# Mutational analysis of a minibinder against a DUF5655 domain-containing protein

The target is a DUF5655 domain-containing protein from Chloroflexota, possibly represented here by a single domain.

Target sequence: MADDLNRAIERFFDDRPEARAIFDLVRKEIATLGAADLQVTKSQIAFRHGRGFAWAWTPDRYLHGETPPLVLSISLNRADTSPRWKEVVEVPGNHWMHHLELWNASEVDDDVLRWLREAWDRAG

Starting binder sequence: MSVYEYVESLVAKYVYIYEDVREKGKITKKARKKLRKLRKRIKKAAKQLSADELAEIFMDKYPPGPDALMYYILYEED

Predicted complex (target, then binder):
Amino acid sequence: MADDLNRAIERFFDDRPEARAIFDLVRKEIATLGAADLQVTKSQIAFRHGRGFAWAWTPDRYLHGETPPLVLSISLNRADTSPRWKEVVEVPGNHWMHHLELWNASEVDDDVLRWLREAWDRAG
Amino acid sequence: MSVYEYVESLVAKYVYIYEDVREKGKITKKARKKLRKLRKRIKKAAKQLSADELAEIFMDKYPPGPDALMYYILYEED
């Protein structure tokens, strides 16, 4: 239900207002692509167009030291060469997971939207 | 339940324990035994799934490092 989803998102970002602000912009941009479902789990929020194509997570759960408020992981069927990726790794099965560190809302820009559209098109 | 759903559930259980261990900074004997048992079951059942299906499961259940987890569970020897 929509109310259940909203509560899950609120819990996921409890005490993480910077991460929430960035996530809200990512969600808004994904909504411009077309149909996408969200699934909130303990450790990440999945965006699905049939298959999952992007995942938001908070790196402070996994890493020590200074971490960005949010990471957006995007699955593409190619290894993109942008210097913006923190890491690009091959996942066997013709997938490459691209990890994008997002330190502020301004980094959610046209490049991010283009990558999300490519992933969304491929998933659906 | 399909083989896909079975493997998906096992990986989800594995990740849950793995993340709990990381949060606590230590692993109990019981948790180690559970992870070892889950790994064996995943490895066996995964033979019935395609690489694409396995990638889907691991990206979905552990997006921070699906490649490393896949390698450890499916390909690394004991």

All structures and binding effects described here are predicted by computation, not measured.

(1) If glutamate 56 to glutamine is introduced into the binder, binding is predicted to improve. In helix 3, Glu56 lies against target Arg51 and forms a salt bridge with it. Gln56 keeps the packing, exchanges the salt bridge for a hydrogen bond and adds another to the backbone of target Gly52. An amide can donate as well as accept hydrogen bonds, which may suit this loop better than a carboxylate. This variant becomes the parent, the best design so far and the basis for further mutation.

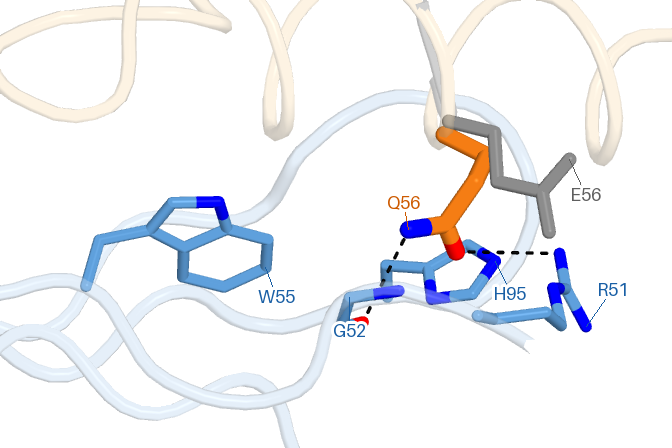
Glutamate 56 to glutamine near target Arg51, Gly52, Trp55 and His95, with the old side chain in gray, the new one in orange and target residues in blue. The close-ups each come from a single predicted structure, whose polar contacts are dashed; some don't hold up in repeat predictions, and the text doesn't count them.

(2) Alanine 55 to glycine, proline 64 to methionine and aspartate 67 to lysine together amount to a predicted gain for binding. In helix 3, Gly55 only grazes target Val91 and His95, where alanine packed. Met64, in the following loop, keeps target Trp57 and trades Tyr62 for Gln44, while Lys67 in helix 4 rests on target Val89 as aspartate did. Binder Ala51 and Tyr71 now reach target Pro92, and binder Asp52 gains a backbone hydrogen bond to target His95, although binder Glu19 loses its bond to target Tyr62. The binder may be settling differently, but no single mutation can be credited. All three are carried forward.

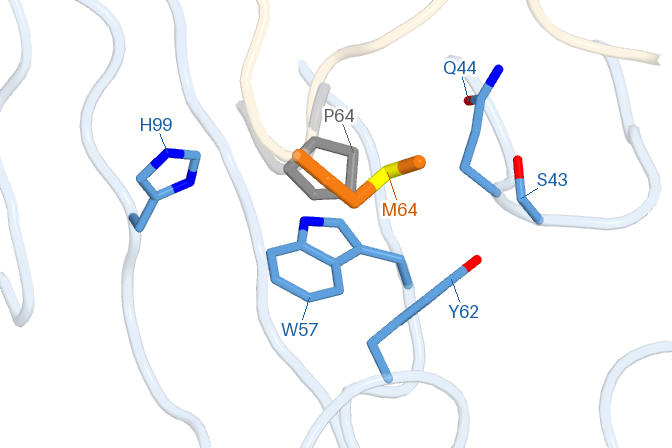
Proline 64 to methionine, with target Ser43, Gln44, Trp57, Tyr62 and His99.

(3) With alanine 51 to leucine, the predicted interaction is essentially undisturbed. Either side chain at this helix 3 position leans on target Pro92, so the extra bulk finds no new partner. Elsewhere, binder Arg22 stops packing against target Tyr62, at no evident cost. The parent is retained.

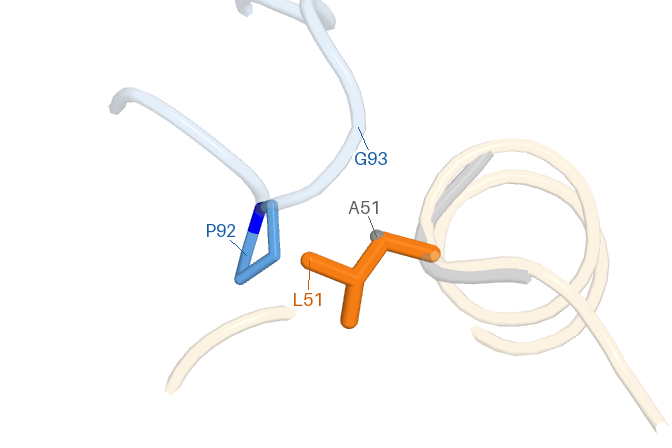
Alanine 51 to leucine, with target Pro92 and Gly93.

(4) For alanine 51 to leucine combined with glutamate 53 to aspartate, predicted affinity shows no real departure from the parent. Leu51 again meets target Pro92, and binder Arg22 again loses its packing with target Tyr62. Glu53, in helix 3, has no lasting contact, and the shorter aspartate merely brushes target Arg51. Neither mutation is kept.

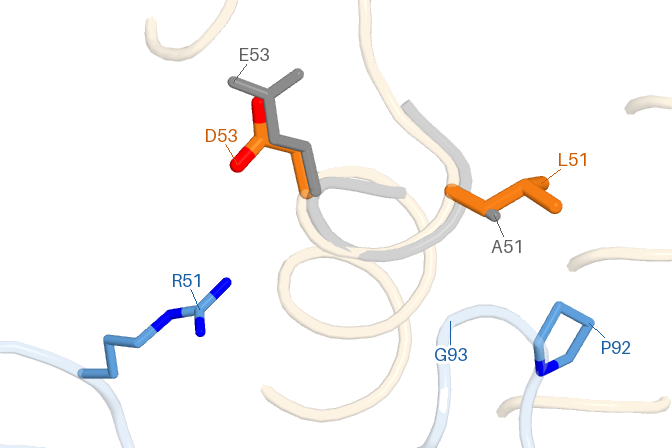
Alanine 51 to leucine and glutamate 53 to aspartate, with target Arg51, Pro92 and Gly93.

(5) If lysine 34 to arginine and glutamate 53 to aspartate are engineered into the binder, the target is expected to find it a much unchanged partner. Both mutations conserve charge, and neither position 34 in helix 2 nor position 53 engages the target steadily before or after. The parent stands.

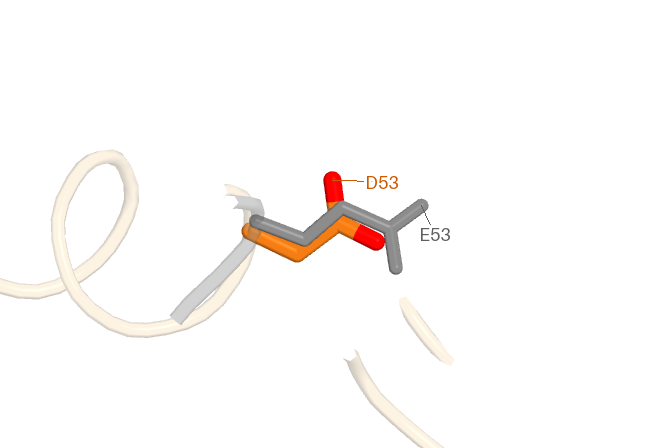
Glutamate 53 to aspartate, with no target residue near enough to be drawn.

(6) The methionine 59 to leucine variant, modelled against the target, shows a large loss in affinity. Met59 extends from helix 3 into a largely hydrophobic patch formed by target Trp55, Ser75, Val91, His95 and Met97. Leucine no longer reaches Ser75 or Val91, and binder Arg22 and Ala51 lose their packing with target Tyr62 and Pro92, respectively. Since both side chains are nonpolar, the likely cause is shape: flexible, unbranched methionine fills a space that the shorter, branched leucine cannot. Met59 is retained.

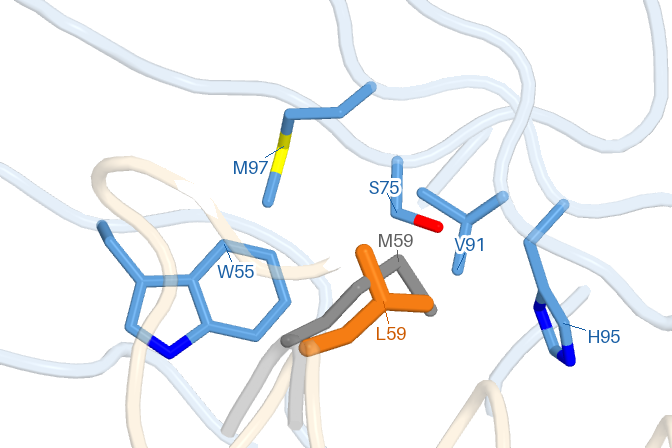
Methionine 59 to leucine, with target Trp55, Ser75, Val91, His95 and Met97.

(7) If valine 3 to threonine is introduced, predicted binding stays about the same. The mutation replaces a methyl group with a hydroxyl near the start of helix 1, where neither residue has a persistent contact with the target. It is not adopted.

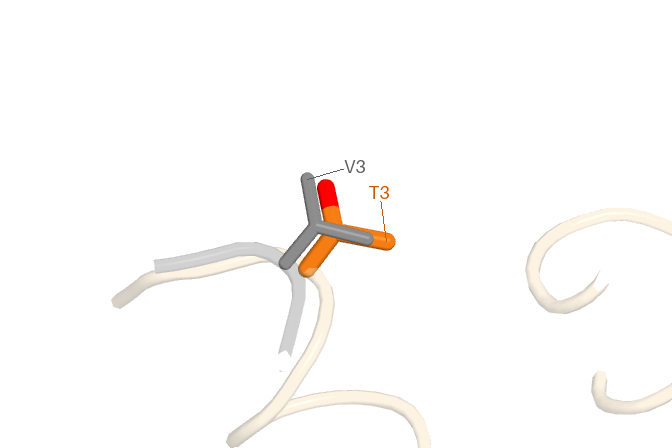
Valine 3 to threonine, with no target residue close enough to show.

(8) Lysine 61 to asparagine appears neutral for predicted binding. Neither side chain at this helix 3 position holds on to the target, so the positive charge seems dispensable to the interface. The parent is unchanged.

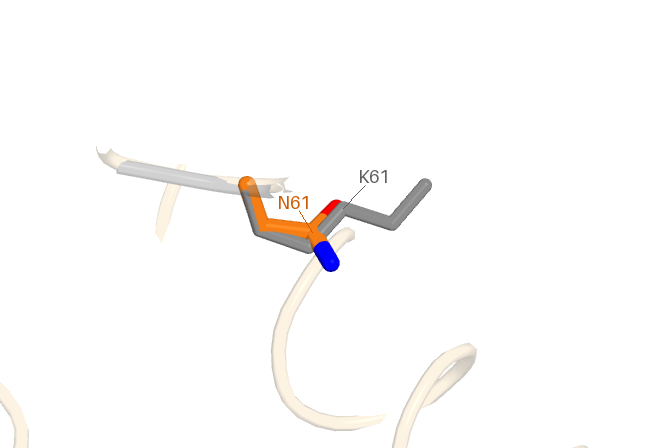
Lysine 61 to asparagine, with no target residue within drawing range.

(9) With glutamate 19 to leucine and glutamate 53 to aspartate, the modelled interaction is reinforced. In helix 1, Glu19 hydrogen-bonds to target Ser43, whereas Leu19 lays a nonpolar side chain against target Tyr62. Asp53 now forms a salt bridge with target Arg51, while binder Gln56 loses its hydrogen bond to that arginine. Asp53 brought no gain in variants 4 and 5, which hints at a role for leucine, but its salt bridge is new here and the contributions cannot be separated. Both mutations enter the parent.

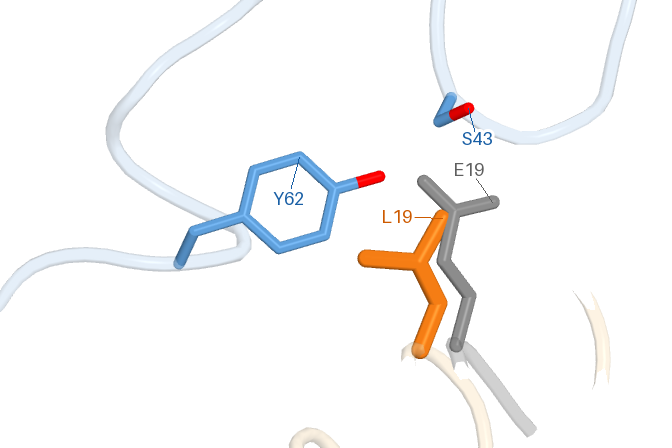
Glutamate 19 to leucine, with target Ser43 and Tyr62.

(10) For alanine 51 to leucine with glutamate 77 to aspartate, predicted affinity is level with the parent. Ala51 now only skims target Pro92 and Gly93, and leucine makes fuller contact with Pro92 without evident benefit. Position 77, in the binder's tail, has no stable contact with either acid. Neither mutation is carried forward.

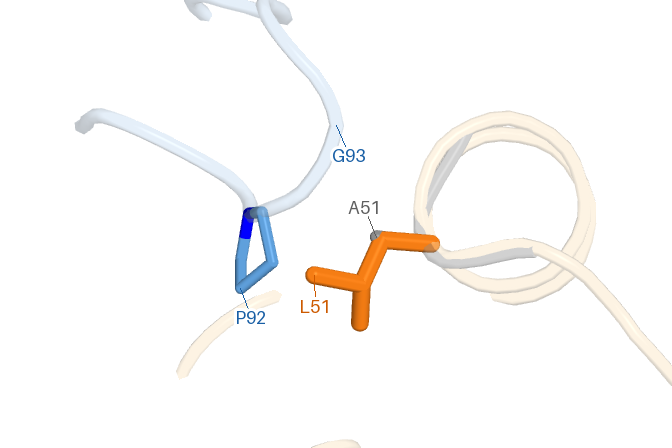
Alanine 51 to leucine beside target Pro92 and Gly93.

(11) If alanine 51 to leucine alone is engineered into this parent, the target is predicted to hold it about as tightly as before. A glancing contact again becomes packing against target Pro92. This loop may lie at the rim of the interface, where extra nonpolar surface is worth little. Ala51 stays.

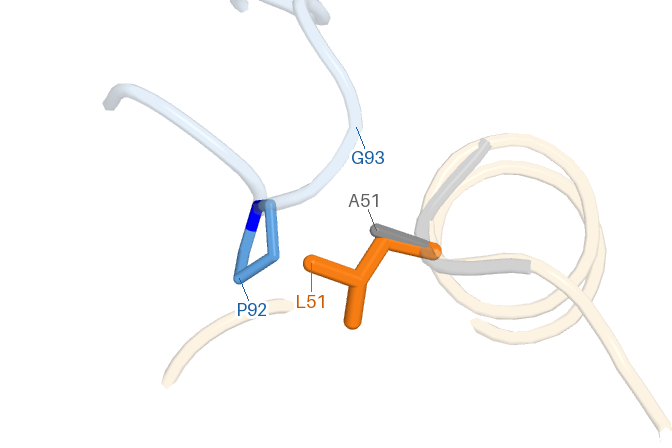
Alanine 51 to leucine, shown against target Pro92 and Gly93.

(12) The variant combining leucine 19 to serine, proline 63 to glutamine and lysine 67 to phenylalanine shows a large computed loss in affinity. The binder cannot be placed reliably on the target, so its new contacts are unknown. In the parent, Leu19 covers target Tyr62, Pro63 in the loop after helix 3 sits against target Gln44 and Trp55, and Lys67 meets target Val89. Serine offers less nonpolar surface, glutamine removes proline's backbone constraint, and phenylalanine adds a rigid ring. Any of these could be responsible, and all are discarded.

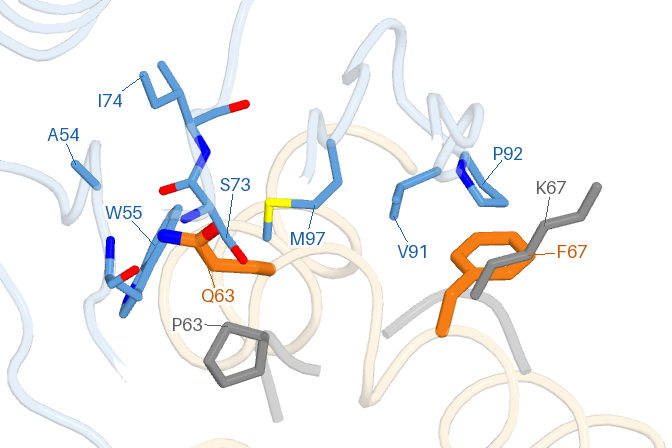
Lysine 67 to phenylalanine and proline 63 to glutamine laid onto the parent's pose, with target residues including Trp55, Ser73, Val91, Pro92 and Met97.

(13) If isoleucine 17 to valine is introduced, binding is expected to remain about the same. Neither residue at this helix 1 position makes sustained contact with the target. The hydrogen bond from binder Arg22 to the backbone of target Tyr62 disappears, suggesting that this bond is not critical by itself. The parent is kept.

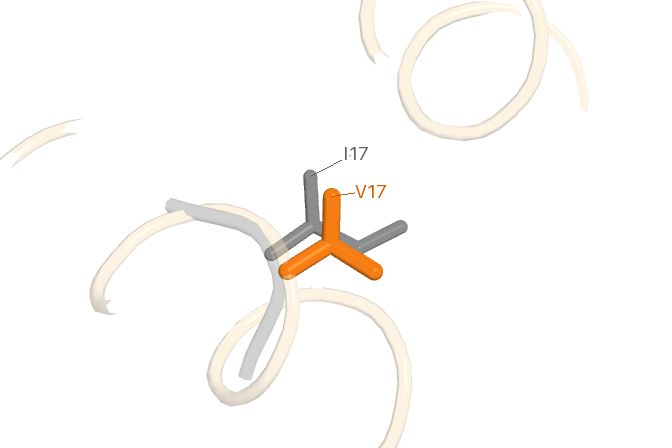
Isoleucine 17 to valine, with no target residue near enough to appear.

(14) Arginine 22 to serine together with methionine 64 to asparagine is a large predicted loss for binding. Ser22, in helix 1, gives up arginine's bond to the backbone of target Tyr62. Met64 spans target Trp57 and Tyr62 in this parent, but the smaller, polar asparagine keeps only Trp57. Binder Asp60 gains a backbone hydrogen bond to target Trp55, and binder Tyr71 leaves target Pro92. Loosening the hold on Tyr62 from both positions is a plausible cause, though neither mutation is tested alone. Both are rejected.

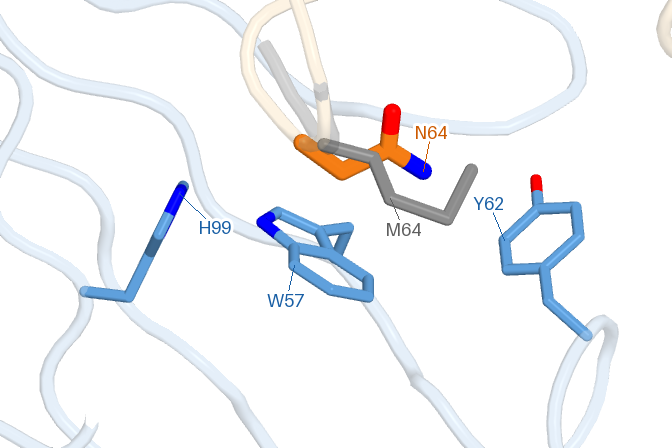
Methionine 64 to asparagine, with target Trp57, Tyr62 and His99.

(15) With glutamate 8 to aspartate and tyrosine 71 to threonine, the computed interaction is largely unaffected. Position 8, in helix 1, has no steady partner on the target in either form. In helix 4, threonine forfeits the tyrosine's contact with target Pro92, which therefore seems expendable, perhaps because binder Met70 also covers that proline. The parent remains in place.

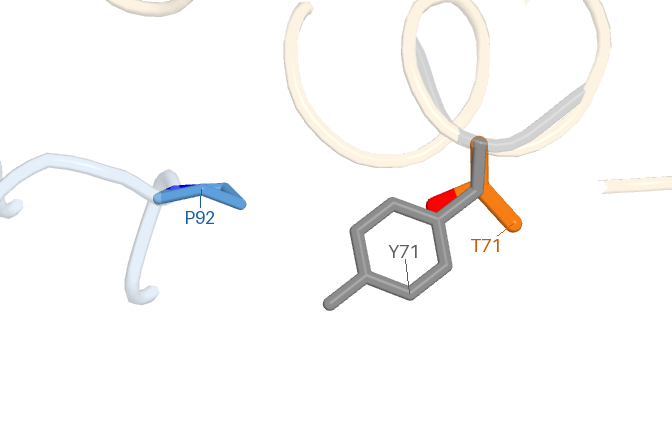
Tyrosine 71 to threonine, with target Pro92.

(16) For glutamate 23 to aspartate, lysine 61 to asparagine and methionine 64 to proline, predicted affinity declines from the parent. Asp23, in helix 1, preserves the salt bridge with target Lys42, which binder Tyr16 now also touches. Position 61 makes only faint contacts with either residue. Pro64 meets target Trp57 and Tyr62 just as methionine does, so the contacts do not explain the decline. Asn61 was neutral in variant 8, which points tentatively to position 23 or 64. None of the mutations is kept.

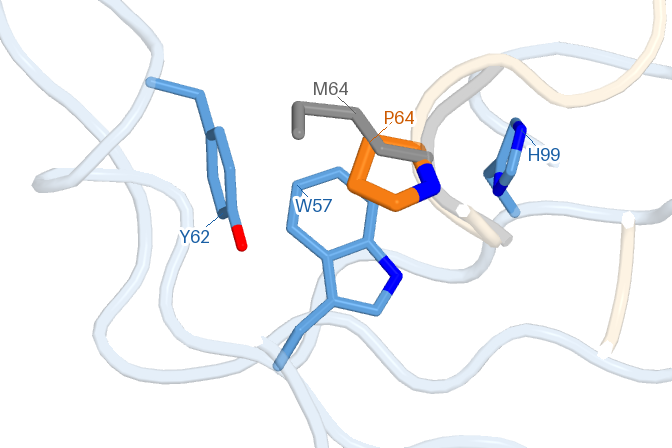
Methionine 64 to proline, with target Trp57, Tyr62 and His99.

(17) If aspartate 52 to histidine and methionine 70 to phenylalanine are engineered into the binder, the target is predicted to find it a looser partner. Asp52, in helix 3, forms a salt bridge with target Arg51 and hydrogen-bonds to target His95 through both side chain and backbone. Histidine keeps the backbone bond, packs against His95 and bonds to the backbone of target Gly93, but the salt bridge is lost, as is that of binder Asp53. Phe70, in helix 4, contacts target Pro92 as methionine did. Lost charge pairing at Arg51 is the more visible explanation, although the phenylalanine may contribute. The parent is retained.

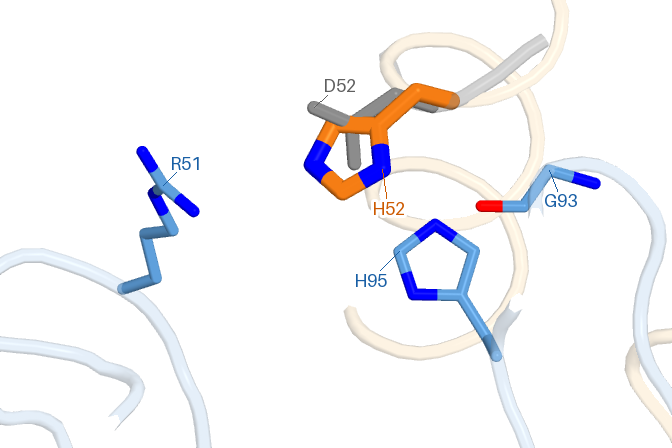
Aspartate 52 to histidine, with target Arg51, Gly93 and His95.

(18) The glutamine 56 to glutamate variant, modelled against the target, shows a large loss in affinity. No dependable binding pose emerges. In the parent, Gln56 lies along target Arg51 and hydrogen-bonds to the backbone of target Gly52, a bond that glutamate did not make in the starting design. That design did accommodate Glu56, so the severity probably depends on context. One possibility is that another acid crowds binder Asp52 and Asp53, both now paired with Arg51. Gln56 is kept.

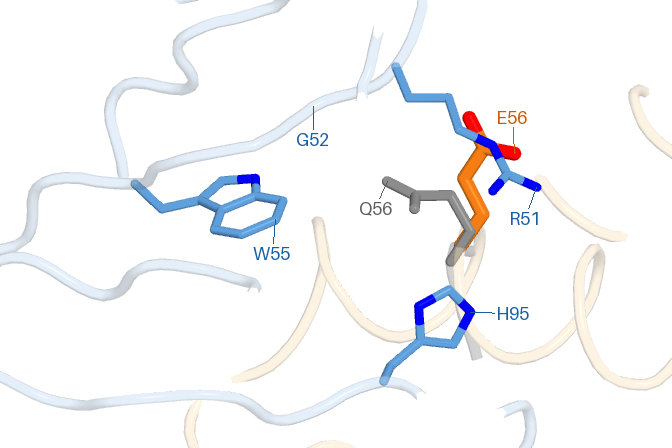
Glutamine 56 to glutamate laid onto the parent's pose, with target Arg51, Gly52, Trp55 and His95.

(19) If lysine 24 to alanine, isoleucine 27 to valine and alanine 51 to leucine are introduced, predicted binding stays about the same. Position 24 in helix 1 and position 27 in the following loop form no lasting contacts with the target before or after. Leu51 once more rests on target Pro92 to no apparent advantage. The parent stands.

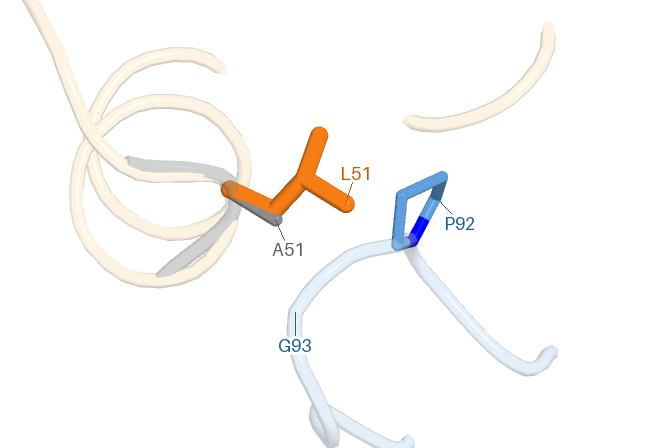
Alanine 51 to leucine, next to target Pro92 and Gly93.

The best design overall is variant 9, which differs from the start at Leu19, Asp53, Gly55, Gln56, Met64 and Lys67. It is predicted to bind far better than the starting binder, and its interface is modelled with confidence.

Final binder sequence: MSVYEYVESLVAKYVYIYLDVREKGKITKKARKKLRKLRKRIKKAAKQLSADDLGQIFMDKYPMGPKALMYYILYEED

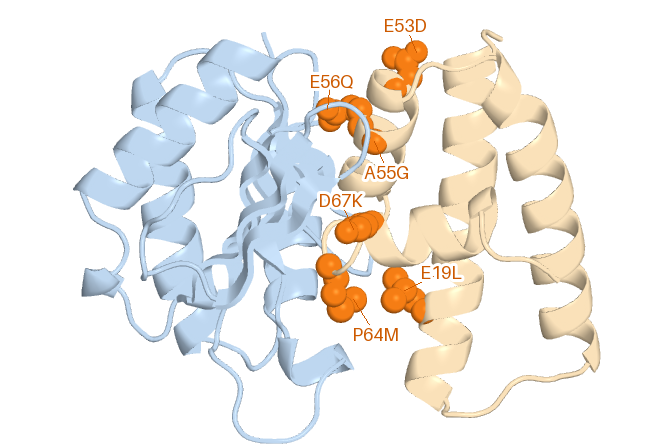
The final complex, with the target in pale blue, the binder in pale orange and side chains that differ from the start as orange spheres.

Against this target, the predictions favor a nonpolar center with polar contacts around it. The clearest requirements, each supported by single mutations, lie in binder helix 3. Position 59 favors a long, flexible methionine in the patch around target Trp55, Val91 and Met97, and position 56 favors a neutral amide that can bond to the backbone of target Gly52.

Evidence from combined mutations is less direct. It favors aspartates at binder positions 52 and 53 facing target Arg51, leucine at 19 and methionine at 64 against target Tyr62 and Trp57, and proline at 63 against target Gln44 and Trp55. The best design also pairs binder Glu23 with target Lys42 and binder Asp60 with target Arg48, bonds binder Arg22 to the backbone of target Tyr62, and lays binder Pro66, Lys67 and Met70 along target Val91, Val89 and Pro92, though none of these is tested alone.

Extra bulk at binder position 51, the aromatic ring at 71 and conservative changes away from the interface make little predicted difference. The predictions argue against leucine at 59 and glutamate at 56 and, more tentatively, against removing the acid at 52 or placing small polar side chains where the binder covers target Tyr62.